Mutating a helical minibinder against a Chitinophagaceae Lrp/AsnC family transcriptional regulator

The surface covered on this Lrp/AsnC family regulator consisted mainly of a helix and a neighbouring strand, which formed a hydrophobic patch with charged residues at either end.

Target sequence: MSKNLLSKDIDNISLSILHELCYNARTSAAEIGRRVGLTAPAVGERIKKLEDLGYVKGYTALLDLDKLGLKIQAFVSFKCHHKAKDINKIIGGFPEITEWHTITGNSSMLLKITTNTREQLAKIIMQLEEYGDTNTSLILQSNTEINLLKIDSLK

Starting binder: SAAERFAALLRYFIEKFLRRNGGDSEEDRREAREAVREFERIAEEENLDDDELFFLFLRIYKRFKRENN

Co-folded model of the target and the binder:
């Protein structure tokens, strides 16, 4: 029974609104209201509250990187030989690193790197190799749908 | 070609590694030349695609770095 995964300050209507936002954040407040039984202003107020409480951290667009010429994506595990306080500066110097995680095992980081060419990826990897060891996996295929955690599984 | 571009990158990064690590003996330079020639030979003989060239580049550079560190 996973019905208590969320804070008690979130009711079922707010969970339904989160579901609608996860599916399509551009759905109008009026359309969401029709689906959850609220007026558009009431939806807007609840969305604002969810943002203020930190349940919604932000919104972004999902881009077709291939059409934008950013055809190369990779996961790169990175075991830095320097102290952890320098890692943020190292990673922050690469706009091509679009995502990073500190993961278990050998104190590794996992990076997601997006570039236009394999040459650019190689250059970034060589720069990371100045600070530690890398292991690279090129991404060959990714899911095309938004498959975020389904809100219903949290109820 | 992609093979020629990666060979040039390999030469560049190997030479950069040697300059930074004080490894500029004749043996180091010979090993550098051999690493680039190995890349070029394998790339030509096996008709590698761009992904394979990329991973061959990484493999040869990392082996060179490990053996000369």
């Amino acid at each position: 029974m996973s019905k208590n995964l969320l804070s008690k300050d979130i009711d079922n209507i707010s969970l339904s609104i989160l579901h609608e936002l996860c599916y399509n954040a551009r759905t109008s407040a009026a359309e969401i209201g029709r689906r959850v039984g609220l007026t558009a202003p009431a939806v807007g107020e609840r969305i604002k509250k969810l943002e203020d409480l930190g349940y919604v951290k932000g919104y972004t667009a999902l881009l077709d990187l291939d059409k934008l010429g950013l055809k190369i994506q990779a996961f790169v595990s990175f075991k830095c030989h320097h102290k952890a306080k320098d890692i943020n500066k190292i990673i922050g110097g690469f706009p091509e690193i679009t995502e990073w995680h500190t993961i278990t095992g050998n104190s590794s980081m996992l990076l997601k790197i997006t570039t236009n060419t394999r040459e650019q990826l190689a250059k970034i990897i060589m720069q990371l190799e100045e600070y530690g060891d890398t292991n690279t996996s090129l991404i060959l295929q990714s899911n095309t749908e938004i498959n975020l955690l389904k809100i219903d599984s949290l109820k | 070609s992609a093979a020629e571009r990666f060979a040039a990158l390999l030469r560049y990064f190997i030479e950069k590694f040697l300059r930074r690590n004080g490894g500029d003996s004749e043996e180091d330079r010979r090993e550098a030349r051999e690493a680039v020639r190995e890349f070029e030979r394998i790339a030509e003989e096996e008709n590698l695609d761009d992904d394979e060239l990329f991973f061959l580049f990484l493999r040869i550079y990392k082996r060179f770095k490990r053996e000369n560190n």

The 69-residue binder laid its first and third helices on this patch. Below, positions up to 69 belong to the binder and higher ones to the target. All structures and binding effects here were computed, and none is an experimental measurement. Each variant was made from, and compared with, the best design so far, called the incumbent.

1. Phe13Tyr + Asp51Asn. Phe13, in helix 1, lay against target Lys123 and Met126, while Asp51, in helix 3, formed a salt bridge with Arg118 and touched Leu138. Predicted binding was stronger, and both mutations were carried forward. Tyr13 kept the same partners, and Asn51 traded the salt bridge for a hydrogen bond. These similar contacts did not explain the gain.

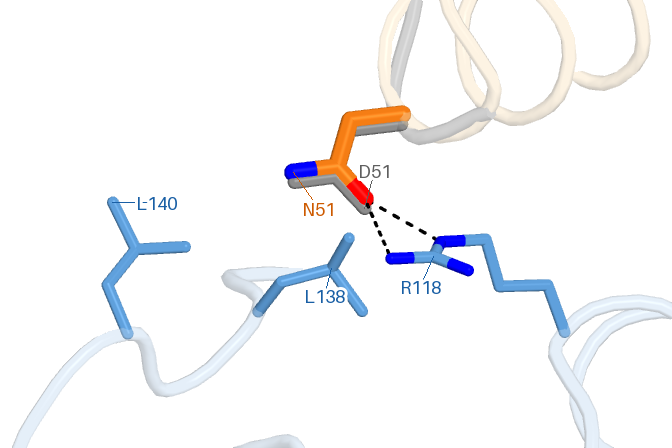
Asp51Asn beside target Arg118, Leu138 and Leu140, with the old side chain gray, the new one orange and target residues blue. Each close-up shows one of several predicted models, with close polar atoms joined by dashes; a bond that most other predictions lack is treated as absent in the text.

2. Lys16Leu + Phe54Trp. Lys16 paired with target Glu130, and Phe54 sat among Arg118, Leu121, Ala122, Ile125, Thr136 and Leu138. The modelled interaction got much weaker. Leu16 made no lasting contact, and Trp54 hydrogen-bonded to the Arg118 backbone but lost Ala122, Ile125 and Leu138. An oversized ring and a missing charge pair may both have contributed.

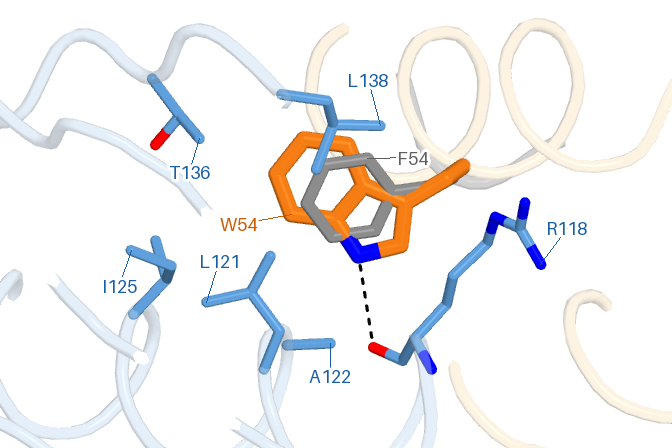
Phe54Trp among target Arg118, Leu121, Ala122 and Ile125.

3. Phe55Tyr + Leu58Ser. In helix 3, Phe55 rested on target Thr136 and Leu138, and Leu58 on Ile125. The pair was predicted to be damaging. Tyr55 gained a hydrogen bond to the Leu138 backbone, but Ser58 fell short of the target, and Phe54 lost Arg118 and Ile125. Removing leucine probably loosened the hydrophobic centre.

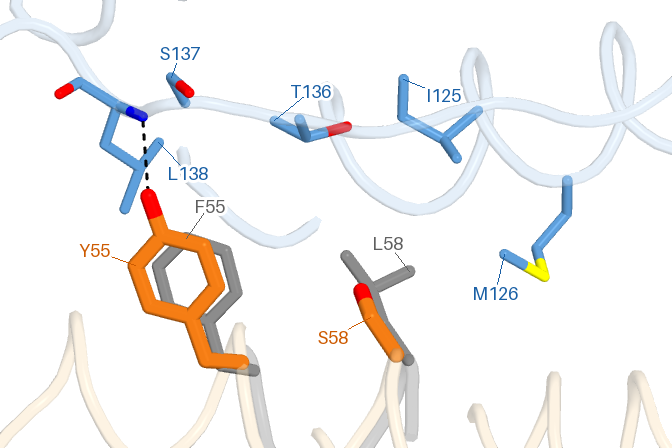
Phe55Tyr + Leu58Ser near target Ile125, Thr136 and Leu138.

4. Tyr61Ile + Lys62Asn. Tyr61 contacted target Met126, while Lys62 formed a salt bridge with Glu129 and hydrogen bonds with Thr134. By the model, this variant was less likely to bind. Ile61 still met Met126, but Asn62 only grazed Glu129, and Lys65 lost its bond to that residue's backbone. The thinner polar network was a plausible cause.

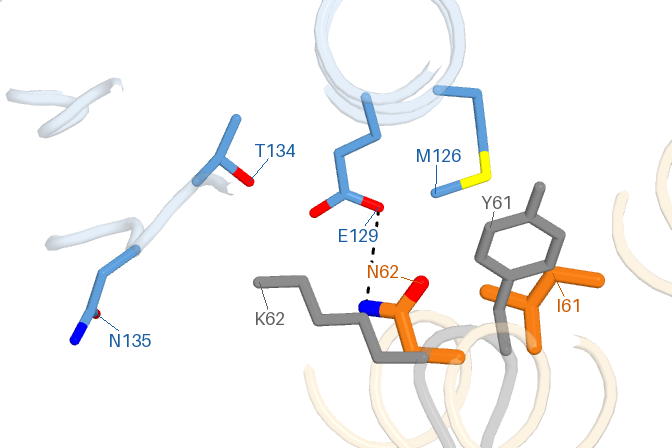
Tyr61Ile + Lys62Asn with target Met126, Glu129 and Thr134.

5. Asn51Trp + Leu58His. Asn51 engaged target Arg118 and Leu138, and Leu58 covered Ile125. Predicted binding was far weaker. Contacts were nevertheless added: Trp51 reached target Ile72 and Leu121, and His58 hydrogen-bonded to Glu129 and Thr134. However, Phe54 lost Arg118 and Ile125, and Tyr13 lost Lys123, suggesting that the new rings disturbed more valuable packing.

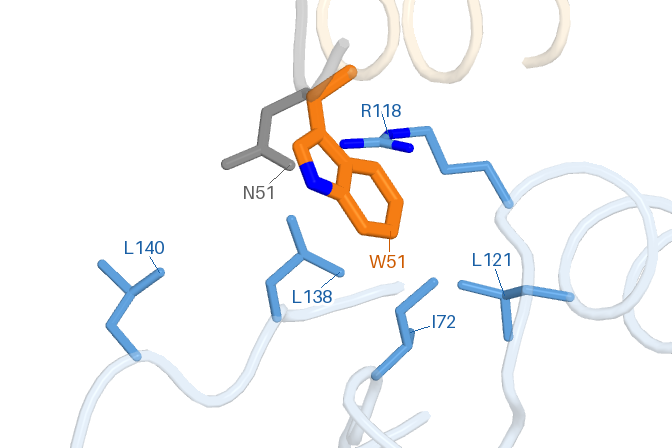
Asn51Trp beside target Ile72, Arg118, Leu121 and Leu138.

6. Arg5Lys + Tyr13Met. In helix 1, Arg5 paired with target Glu119, and Tyr13 spanned Lys123 and Met126. The modelled interaction weakened sharply. Lys5 hardly reached Glu119, and Met13 kept only Met126. Preserving charge and hydrophobicity was apparently insufficient, perhaps because arginine's reach or the ring's broad face was needed.

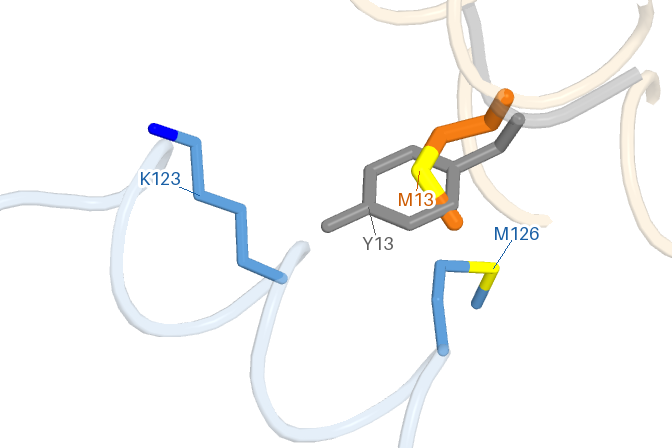
Tyr13Met with target Lys123 and Met126.

7. Ser25Thr + Phe55Glu. Ser25 lay in a loop with no stable target contact, and Phe55 touched Thr136 and Leu138. The mutations were predicted to be tolerated, and the incumbent stayed. Thr25 also found no partner, and Glu55 merely brushed Leu138, so the ring at 55 seemed to contribute little.

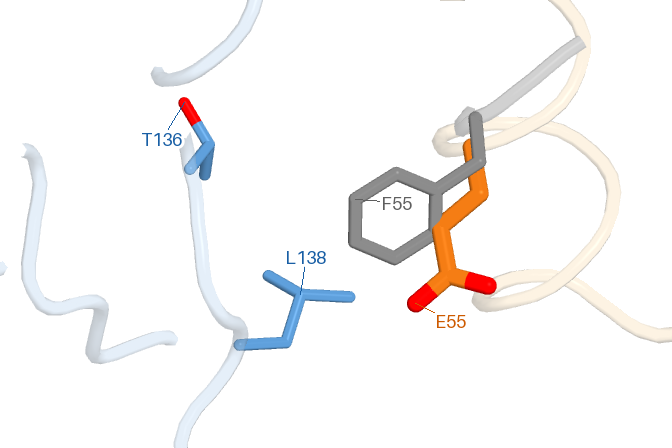
Phe55Glu near target Thr136 and Leu138.

8. Phe55Gln + Lys62His. Phe55 lay over target Thr136 and Leu138, and Lys62 linked Glu129 with Thr134. Predicted binding was about the same, and neither mutation was kept. Gln55 made only glancing contact, while His62 hydrogen-bonded to Glu129. That bond may have offset the losses, along with new contacts from Leu58 to Thr136 and from Lys65 to Asp133.

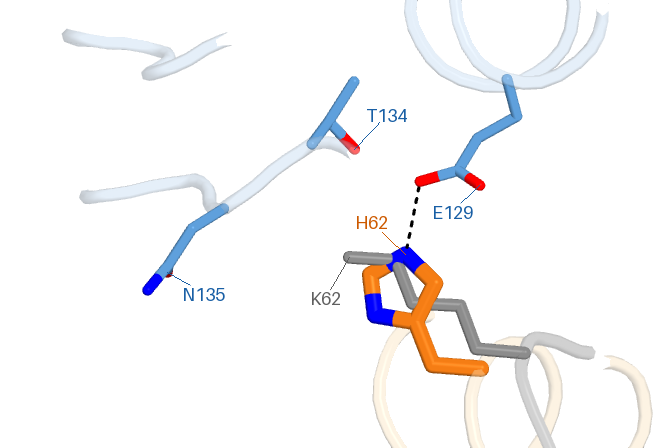
Lys62His beside target Glu129, Thr134 and Asn135.

9. Leu9Thr + Phe57Trp. Leu9 leaned on target Glu119 and Lys123, and Phe57 on Ala122 and Met126. This variant was much less likely to bind, by the model. Thr9 retained only a faint touch on Lys123, Trp57 kept both partners, and Phe55 lost Thr136. Reduced nonpolar cover at 9 or crowding at 57 could have been responsible.

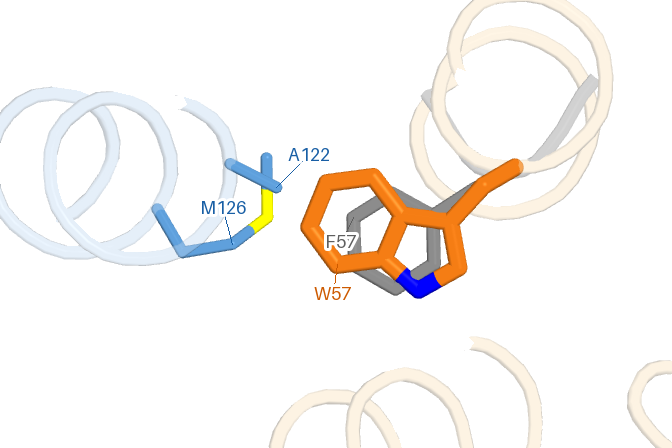
Phe57Trp with target Ala122 and Met126.

10. Asp50Ser + Lys65Gln. At opposite ends of helix 3, Asp50 formed a salt bridge with target Arg118, and Lys65 held both the side chain and backbone of Glu129. The modelled interaction got weaker. Ser50 still touched Arg118 and Gln65 skimmed Glu129, but both salt bridges were gone, suggesting that at least one mattered.

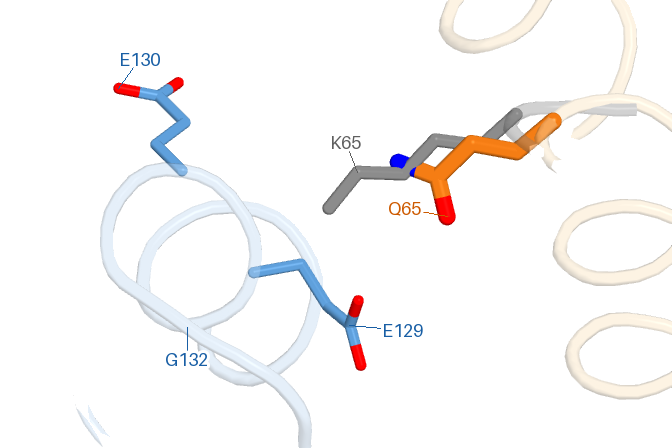
Lys65Gln near target Glu129, Glu130 and Gly132.

11. Phe6Tyr + Asn51Asp. Phe6 rested against target Arg118 and Glu119, and Asn51 hydrogen-bonded to Arg118 and touched Leu138. Predicted binding held roughly level, leaving the incumbent in place. Tyr6 kept only Glu119, and Asp51 restored the original salt bridge. Elsewhere Lys65 gained polar contacts while Lys62 lost some, so the changes may have cancelled.

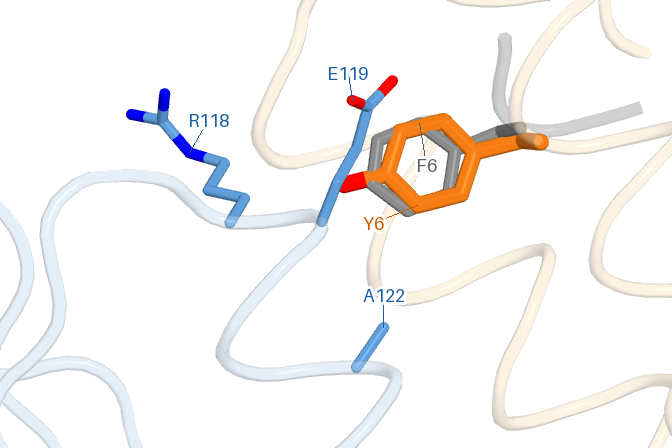
Phe6Tyr beside target Arg118, Glu119 and Ala122.

12. Tyr13Ile + Phe54Ile. Tyr13 covered target Lys123 and Met126, and Phe54 bridged the target's helix and strand. The combination was predicted to be severely damaging. Ile13 held only Met126, Ile54 only Leu121 and Ala122, and Lys16 lost its salt bridge with Glu130. Short, branched side chains probably could not cover the same area as the rings.

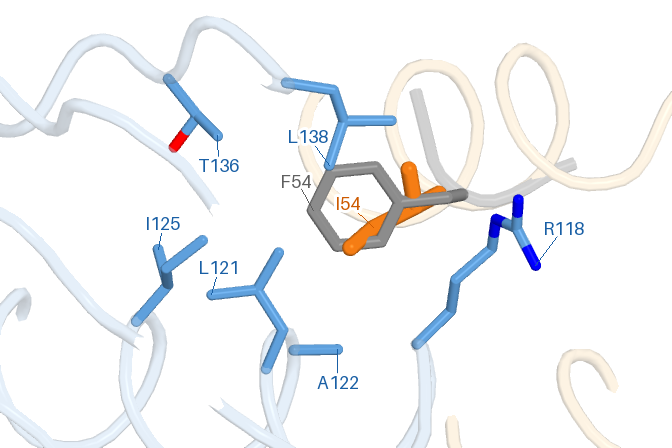
Phe54Ile among target Leu121, Ala122, Ile125 and Leu138.

13. Phe6Asn + Phe54Asp. Both phenylalanines touched target Arg118, with Phe6 also on Glu119 and Phe54 in the hydrophobic patch. By the model, binding became far less likely. No reliable arrangement of the complex emerged, so new contacts could not be assigned. Burying a carboxylate among nonpolar residues would be expected to cost heavily.

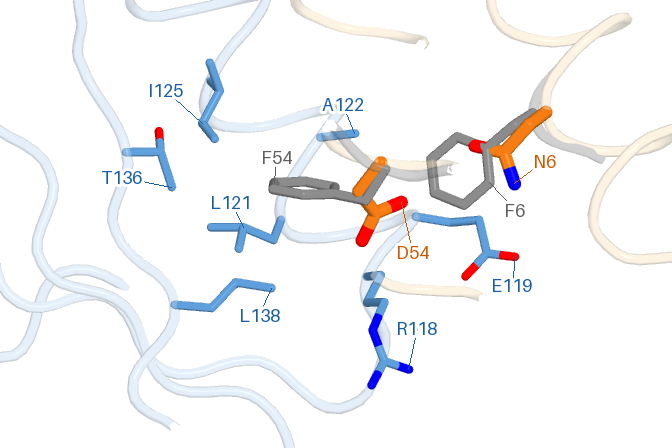
Phe6Asn + Phe54Asp laid onto the earlier design's pose, with target Arg118, Glu119, Leu121 and Ile125.

14. Leu9Ile + Lys16Arg. Leu9 contacted target Glu119 and Lys123, and Lys16 paired with Glu130. The modelled interaction got stronger, and this variant became the incumbent. Ile9 kept both partners, Arg16 lay against Glu130 as well as pairing with it, and Lys65 added bonds to Asp133 and the Gly132 backbone. Arginine's broad charged group may have fitted better, although neither mutation was tested alone.

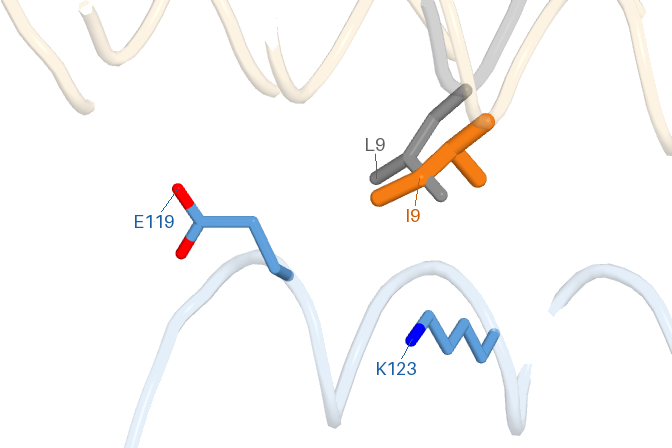
Leu9Ile with target Glu119 and Lys123.

15. Phe6His + Phe54Leu. Phe6 met target Arg118 and Glu119, while Phe54 filled the space between helix and strand. Predicted binding was weaker than for the new incumbent. His6 lost Arg118, and Leu54 reached only Ala122 and Leu138. Leucine preserved the nonpolar character but probably left the site underfilled.

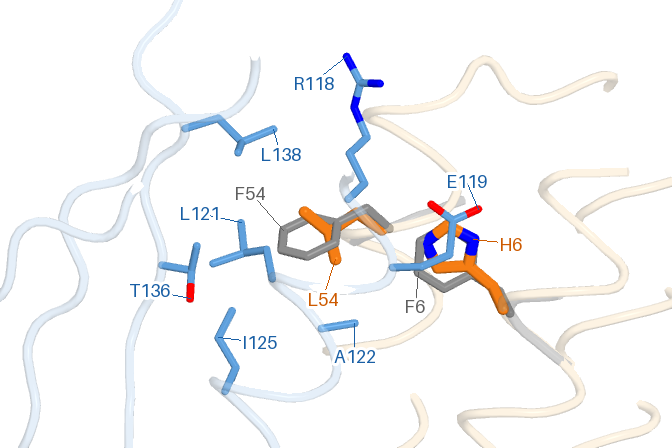
Phe6His + Phe54Leu near target Arg118, Glu119, Ala122 and Leu138.

16. Phe54Gln + Phe55Met. Phe54's partners included target Leu121, Ile125 and Leu138, whereas Phe55 now touched only Leu138. The modelled interaction became much weaker, and the binder could not be placed with confidence. Since position 55 had accepted polar residues earlier, glutamine at 54 was the likelier cause.

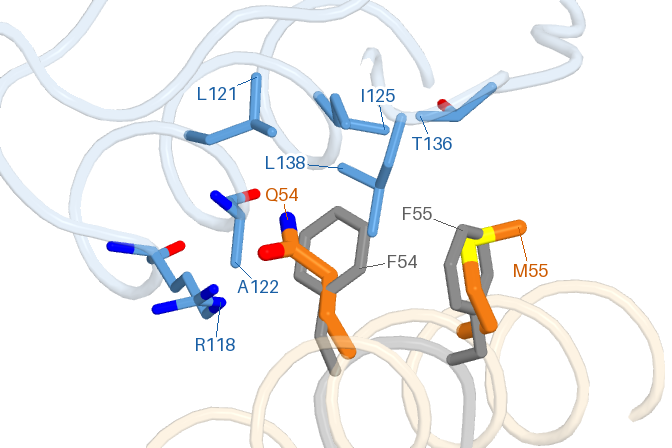
Phe54Gln + Phe55Met with target Leu121, Ile125, Thr136 and Leu138.

17. Glu27Arg + Asp28Gly. Both residues were in helix 2, without persistent target contacts. The pair was predicted to be tolerated but was not carried forward. Neither replacement engaged the target, which probably explained why such a large change in charge made little difference.

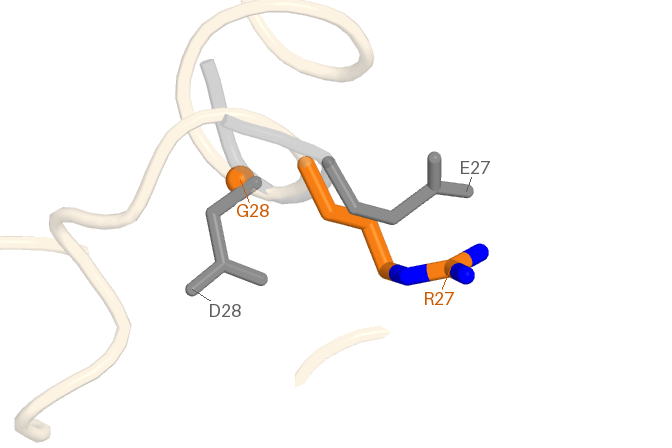
Glu27Arg + Asp28Gly, with no target residue near enough to draw.

18. Ile9His + Phe54Leu. Ile9 lay against target Glu119 and Lys123, and Phe54 occupied the hydrophobic patch. Predicted binding was far weaker. Leu54 again kept only Ala122 and Leu138. His9 and Tyr13 both lost Lys123, and Arg20 lost its packing against Glu130, although Arg16 gained a bond to the Met126 backbone. Disturbing helix 1 may have compounded the poorer fit at 54.

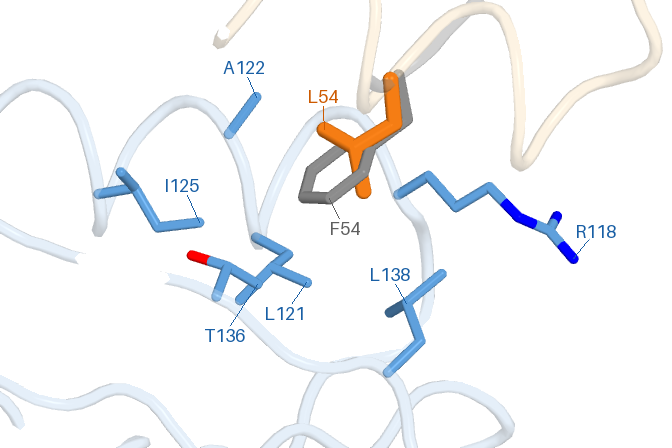
Phe54Leu among target Leu121, Ala122, Ile125 and Leu138.

19. Phe6Ile + Tyr13Thr. Phe6 covered target Arg118 and Glu119, and Tyr13 covered Lys123 and Met126. The model rated this variant much less likely to bind and gave no dependable placement for it. Losing both rings plausibly left helix 1 with too little packing surface.

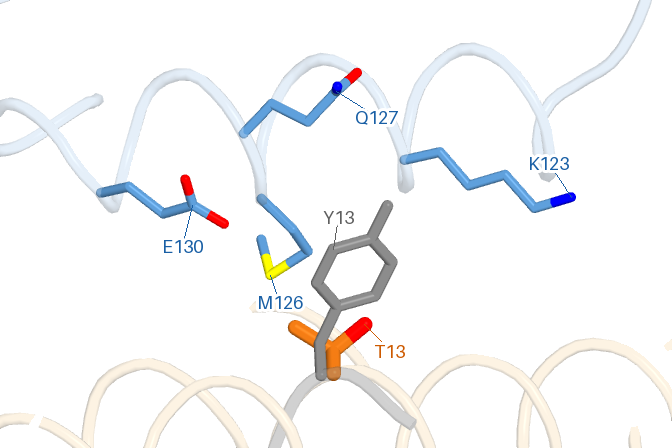
Tyr13Thr near target Lys123, Met126, Gln127 and Glu130.

The best design overall was variant 14, carrying Leu9Ile + Phe13Tyr + Lys16Arg + Asp51Asn. Its predicted binding was stronger than that of the starting binder, and its interface was modelled with confidence.

Final binder: SAAERFAAILRYYIERFLRRNGGDSEEDRREAREAVREFERIAEEENLDDNELFFLFLRIYKRFKRENN

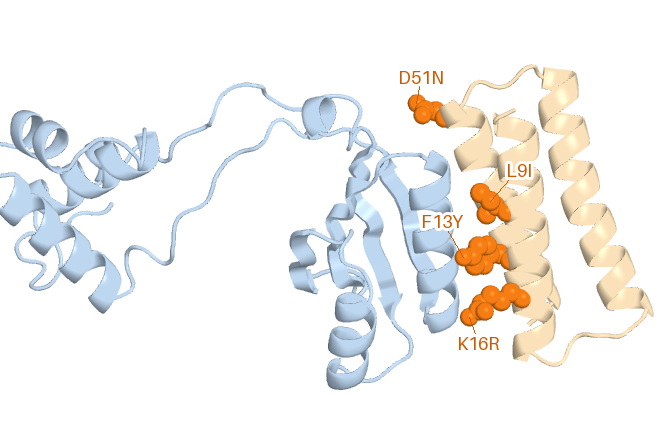
The final complex, with the target pale blue, the binder pale orange and side chains that differ from the start as orange spheres.

Because mutations came in pairs, preferences at single positions remained inferences. Most consistently, the predictions favored phenylalanine at binder position 54, between the target's helix and strand: every variant with a larger, aliphatic or polar residue there fared worse. They also favored keeping Phe57 and Leu58 beside it, and on helix 1, phenylalanine or tyrosine at 6 and 13 with leucine or isoleucine at 9.

Around that centre, the predictions favored complementary charges: Arg5 against target Glu119, Arg16 against Glu130, Asp50 against Arg118, and Lys65 against Glu129 and Asp133. Arg20 also paired with Glu130 but was never varied. Position 51 suited asparagine or aspartate, and 62 accepted lysine or histidine bonded to Glu129, while 55 and the noncontacting 25, 27 and 28 appeared permissive. By the model, the things to avoid were shrinking the central side chains or making them polar, removing the flanking charge pairs, and adding bulk that gained contacts at the expense of Phe54's fit.